The binder covered one face of the β-sheet of cold-shock protein, where exposed aromatic side chains form a patch bordered by lysines and polar residues. It was a helical minibinder of 93 residues that lay across this patch mainly through its third and fourth helices. All structures and binding changes here were computed, and none was measured.

Target sequence: MSERETGTVKWFNEAKGYGFISRESGGDVFVHYSDIQGSGFRTLREGQRVEFSVQQGEKGPKAVDVRALDSSSSESGGAHW

Starting binder: SRRIVRRVIRKYRKKFKEIEKKFKNKKLFEEIYDKVVEDIEEVSPEDIIETVLTIFAQFMSKYGLSKPMKELLDLFVDVAEEVLKEAEEEANN

Backbone model:
């Protein structure tokens, strides 16, 4: 059972589909767009609060099952489809 | 995949040198470059992108994020994509 962590998006490259999350526990972890939950825009914004699990990859941790904590706010994707 | 990695990196040599000039701290550029190249030479082509992202997460956590560092990361992602493409082409030969 994966434990959930909270963090803040440090930076996300929408064109290439990757970014980094500053963990509340300390340090940074990368995220790939395919591990972002949702049906609309699978992107993140700098400063966005997120919930995620950390999976140990071959070279270190990666964020999986990443979910925006304020998704009810419909930030960048709400009005644009 | 070490041979393919070296070939692709050589192809991008000019772009790496251009980014190096933008680094205020040349030792930091060398440290990141050497670590990434060393590690991606030792993994399967399909694992290169995660390897690059993991290494950059460590350096960004320690040294902060800068514009030249983002450019270097983007270039290494381009390298990773090309290495995977070339590895797939060699498997078909």
């Amino acid at each position: 059972m994966s434990e959930r962590e909270t963090g803040t998006v440090k930076w996300f490259n929408e064109a290439k589909g990757y970014g980094f999350i500053s963990r509340e526990s300390g340090g940074d972890v990368f995220v790939h767009y395919s591990d972002i939950q949702g049906s609309g825009f699978r992107t993140l914004r700098e400063g966005q609060r997120v919930e995620f699990s950390v999976q140990q990859g071959e070279k270190g941790p990666k964020a999986v099952d990443v979910r925006a904590l304020d998704s009810s706010s419909s930030e960048s994707g709400g009005a644009h489809w | 995949s070490r041979r393919i990695v070296r070939r692709v990196i050589r192809k991008y040599r000019k772009k790496f040198k251009e980014i190096e000039k933008k680094f205020k701290n040349k030792k930091l550029f060398e440290e990141i470059y050497d670590k990434v190249v060393e590690d991606i030479e030792e993994v399967s082509p399909e694992d290169i992108i995660e390897t690059v992202l993991t290494i950059f997460a460590q350096f960004m956590s320690k040294y902060g994020l800068s514009k030249p560092m983002k450019e270097l990361l983007d270039l290494f992602v381009d390298v990773a994509e090309e290495v995977l493409k070339e590895a797939e082409e060699e498997a078909n030969n």

The target's W11, Y18, F20 and F30 made up the middle of the site, with K16, D28, K59 and K62 around the edge. Each trial was compared with the reference, meaning the best design so far, initially the starting binder.

## Trial 1: E50Y

With E50Y in helix 3, computed binding went down. The glutamate had rested against the target's F30 and formed a salt bridge with its K62, whereas tyrosine kept only the F30 contact. Binder T51 and D74 also lost their packing against target K59 and K16, respectively. An extra ring apparently did not make up for these losses.

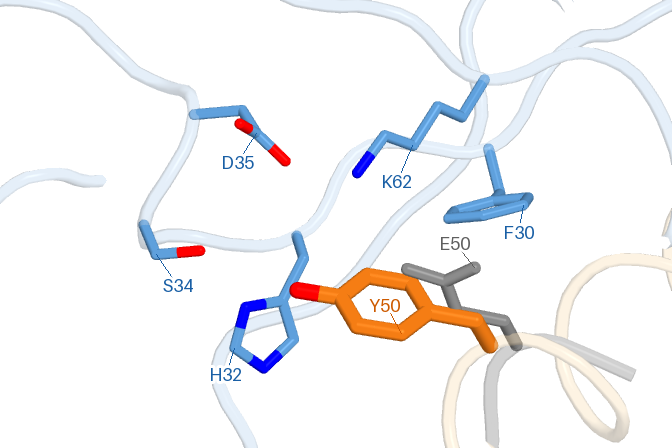
E50Y with target F30, H32, S34, D35 and K62, showing the old side chain in gray, the new one in orange and target residues in blue. Only one of the repeated predictions is pictured each time, with dashes for its possible hydrogen bonds; a bond that most other predictions lack is treated as absent in the text.

## Trial 2: L53Y

L53Y, also in helix 3, sharply decreased predicted affinity. Leucine had sat against the target's Y18 and F30, and the tyrosine variant could not be placed reliably. Its bulk, or the cost of burying a hydroxyl, may have been responsible.

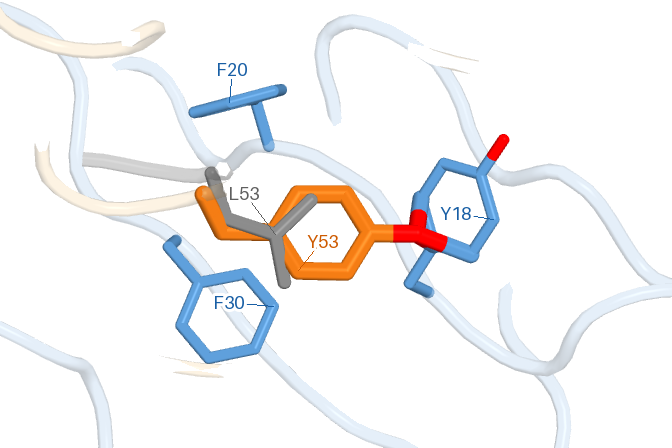
L53Y beside target Y18, F20 and F30.

## Trial 3: D78N

D78N in helix 4 left computed binding essentially unchanged and was not kept. The salt bridge to target K16 became a hydrogen bond, and binder D74 stopped packing against that lysine. Binder E81 formed its own salt bridge to K16, which may have compensated.

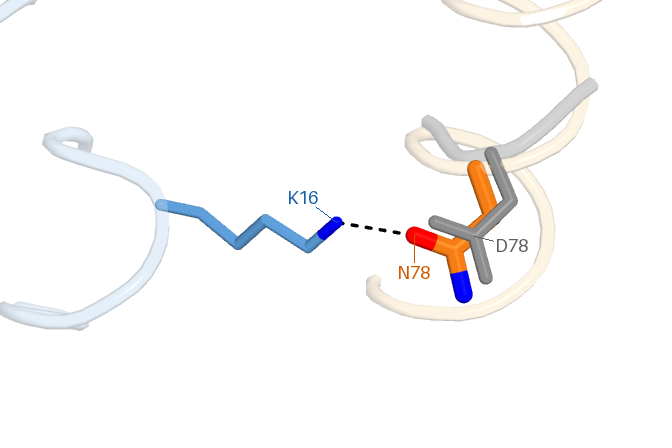
D78N and target K16.

## Trial 4: E50K and L65I

The variant carrying E50K and L65I was predicted to bind more weakly. The new lysine touched the target's F30 and H32 and paired with its D35, but put a positive charge near K62, formerly the glutamate's partner. In the binder's loop, residue 65 shifted from target W11 to K10. Either repulsion or the lost tryptophan contact could have outweighed the gains, which included a salt bridge between binder D39 and target K59.

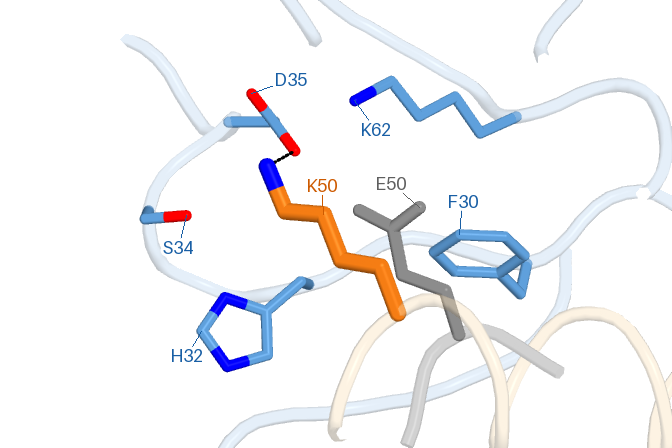
E50K among target F30, H32, S34, D35 and K62.

## Trial 5: D39F and F56I

Predicted affinity decreased with D39F in helix 2 and F56I in helix 3. The original residues had only grazed target K59 and F20, respectively, and neither replacement held a consistent contact. Such marginal interactions do not readily explain the decline.

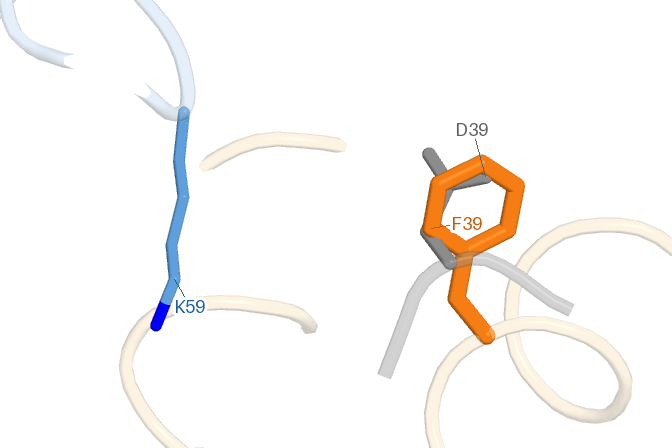
D39F and target K59.

## Trial 6: A57G and M60E

Together, A57G and M60E in helix 3 lowered computed binding. Both original side chains had leaned on the target's F20. Glycine scarcely reached that ring, glutamate brought a negative charge close to target D28, and binder L73 lost its F20 contact too. Poorer hydrophobic cover, repulsion and a more flexible helix could all have contributed.

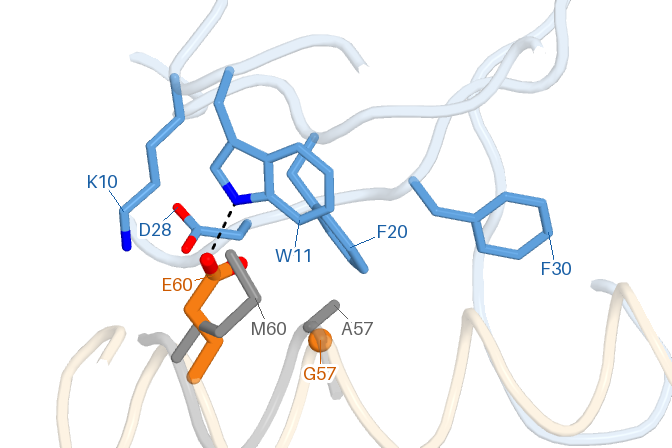
M60E and A57G with target K10, W11, F20, D28 and F30.

## Trial 7: M60I

The M60I variant was predicted to bind more tightly and replaced the starting binder as the reference. Isoleucine retained methionine's contact with target F20 and also reached K10. Nearby, binder F56 settled against F20 and S61 against target G27. A compact, branched hydrophobic side chain seemed to suit this spot better than flexible methionine.

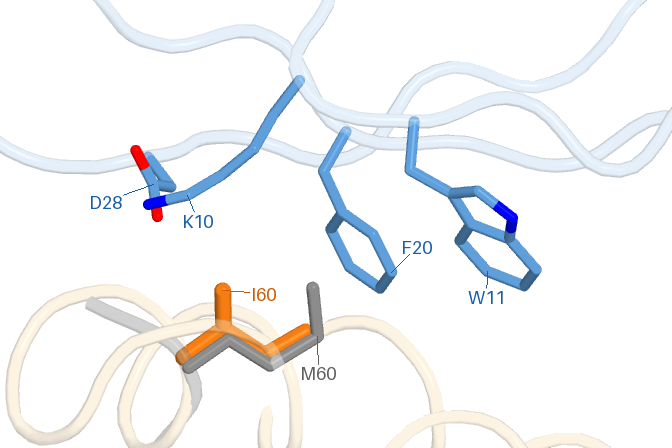
M60I with target K10, W11, F20 and D28.

## Trial 8: I49E

I49E in helix 3 increased predicted affinity and was carried forward. Isoleucine had packed against target Y18, while glutamate merely brushed Y18 and H32, and binder S61 lost its contact with target G27. The contacts do not account for the gain, although a polar residue may be more comfortable at this edge of the interface.

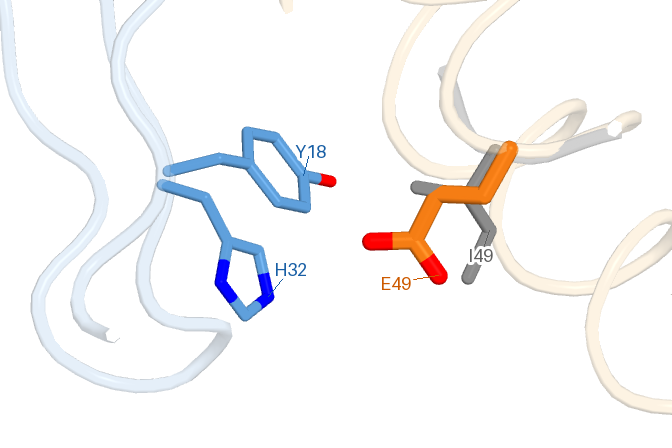
I49E near target Y18 and H32.

## Trial 9: A57I

Computed binding fell steeply with A57I. Alanine had put its methyl group directly against the target's F20, and with isoleucine no dependable binding arrangement emerged. Helix 3 probably ran too close to the sheet here to admit a large, branched side chain.

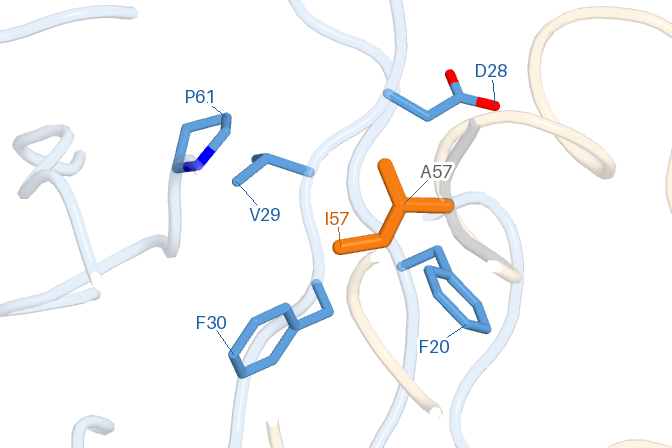
A57I laid onto the earlier design's pose, with target F20, D28, V29, F30 and P61.

## Trial 10: L53F and L73A

Combining L53F with L73A raised predicted affinity, and both joined the reference. Phenylalanine kept the contacts with target Y18 and F30 and added H32. In helix 4, alanine retained target Y18 but gave up W11 and F20. Elsewhere, binder A57 reached target V29, S61 regained G27, and D74 added a backbone hydrogen bond to Y18.

Shrinking one side chain may have made room for enlarging the other, but neither mutation was tested alone. The contrast with L53Y could therefore reflect the absent hydroxyl, the extra room or the intervening mutations.

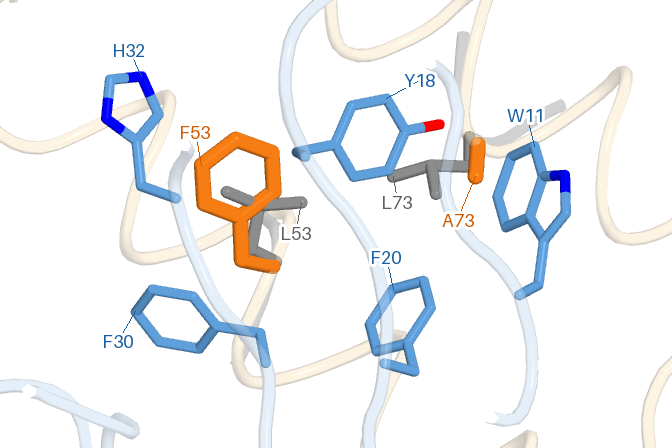
L53F and L73A with target W11, Y18, F20, F30 and H32.

## Trial 11: D74N

D74N in helix 4 made no appreciable difference to computed binding, so aspartate stayed. Asparagine preserved the hydrogen bonds to target N13 and Y18 and the packing against K16, though not against W11, and binder A73 lost touch with Y18. Hydrogen bonding appeared to matter more here than charge.

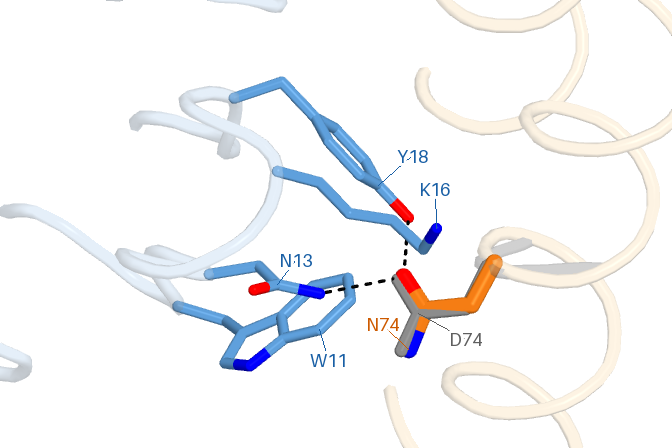
D74N among target W11, N13, K16 and Y18.

## Trial 12: L65M

Predicted affinity held about level with L65M, which was not retained. In the reference, this loop leucine lay against the target's K10 and W11. Methionine kept both and extended to F20, suggesting that either hydrophobic side chain covered the spot adequately.

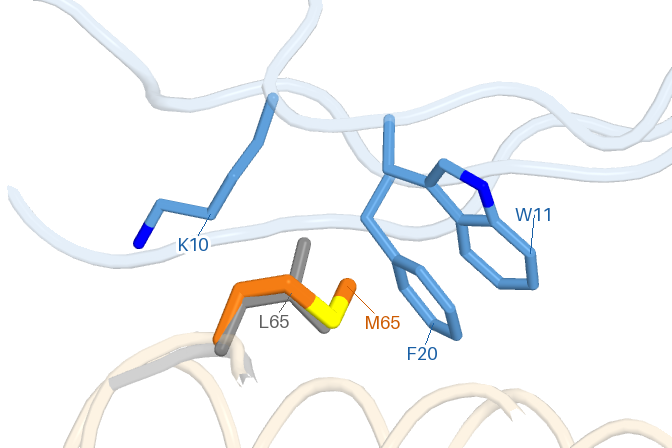
L65M beside target K10, W11 and F20.

## Trial 13: K70R and V77I

With K70R and V77I in helix 4, the design was predicted to bind far more weakly. Arginine still lay against target W11, and isoleucine, like valine, against K16 and Y18. Only the contact between binder A73 and target Y18 disappeared, and D74N had lost that without penalty. The contacts thus leave the drop unexplained, though either larger side chain might have disturbed the seating of the helix.

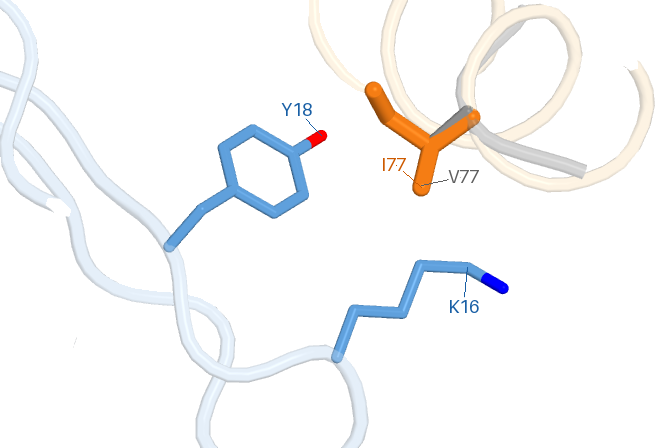
V77I with target K16 and Y18.

## Trial 14: E49H

After E49H, computed binding was much the same, and the reference kept glutamate. Its glancing contact with target H32 gave way to no persistent contact at all. This suggests that the earlier gain at position 49 owed more to removing isoleucine than to adding a negative charge.

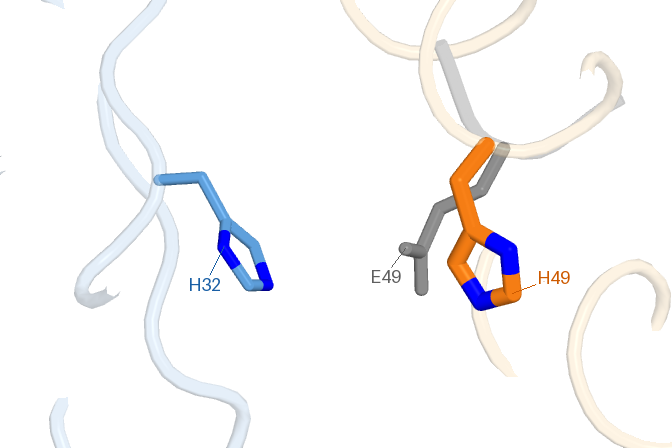
E49H and target H32.

## Trial 15: A73Q

A73Q caused a large decrease in predicted affinity. Alanine had fitted against the target's Y18, whereas the glutamine variant had no well-defined position on the target. Leucine had been accommodated here before the binder acquired F53, so polarity, crowding or both may have been the problem.

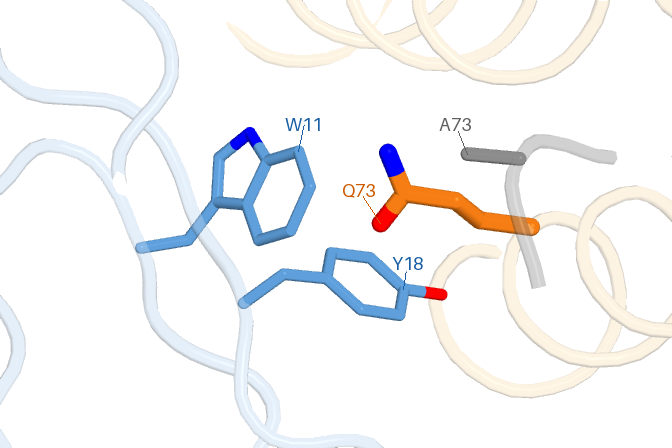
A73Q with target W11 and Y18.

## Trial 16: V43S

V43S, in a binder loop, had little effect on computed binding and was not adopted. Valine had only skimmed target K59, and serine formed a hydrogen bond to it. Such a peripheral bond probably offered little advantage over bonding to water.

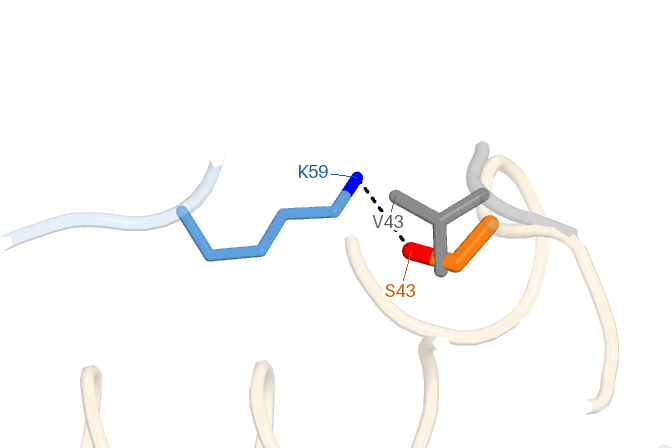
V43S and target K59.

## The final design and what the target favored

The best design carried I49E, L53F, M60I and L73A, and was predicted to bind far more tightly than the starting binder, with a confidently modelled interface.

Final binder: SRRIVRRVIRKYRKKFKEIEKKFKNKKLFEEIYDKVVEDIEEVSPEDIEETVFTIFAQFISKYGLSKPMKELADLFVDVAEEVLKEAEEEANN

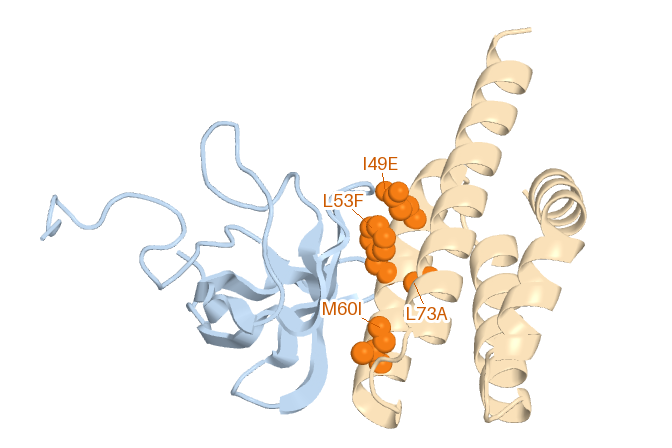
The whole final complex, with the target in pale blue, the binder in pale orange and side chains that differ from the start as orange spheres.

The predictions favored close hydrophobic cover of the target's aromatic patch. On the binder, that meant phenylalanine at 53, paired with alanine at 73, over target Y18, F30 and H32. It also meant a small alanine at 57 and isoleucine at 60 against target F20, and leucine or methionine at 65 against K10 and W11.

Around the patch, they favored hydrogen bonds from binder position 74 to target N13 and Y18, and accepted aspartate or asparagine both there and at 78, facing target K16. A polar residue suited position 49. Glutamate remained the best option tried at 50, although in the final complex it packed against target F30 without the initial K62 salt bridge.

The changes to avoid, by these predictions, were extra bulk at binder position 57, tyrosine at 50 or 53, and glutamine at 73. Like charges near target D28 or K62 and the enlargement of binder K70 and V77 also accompanied weaker computed binding, though only paired mutations tested them.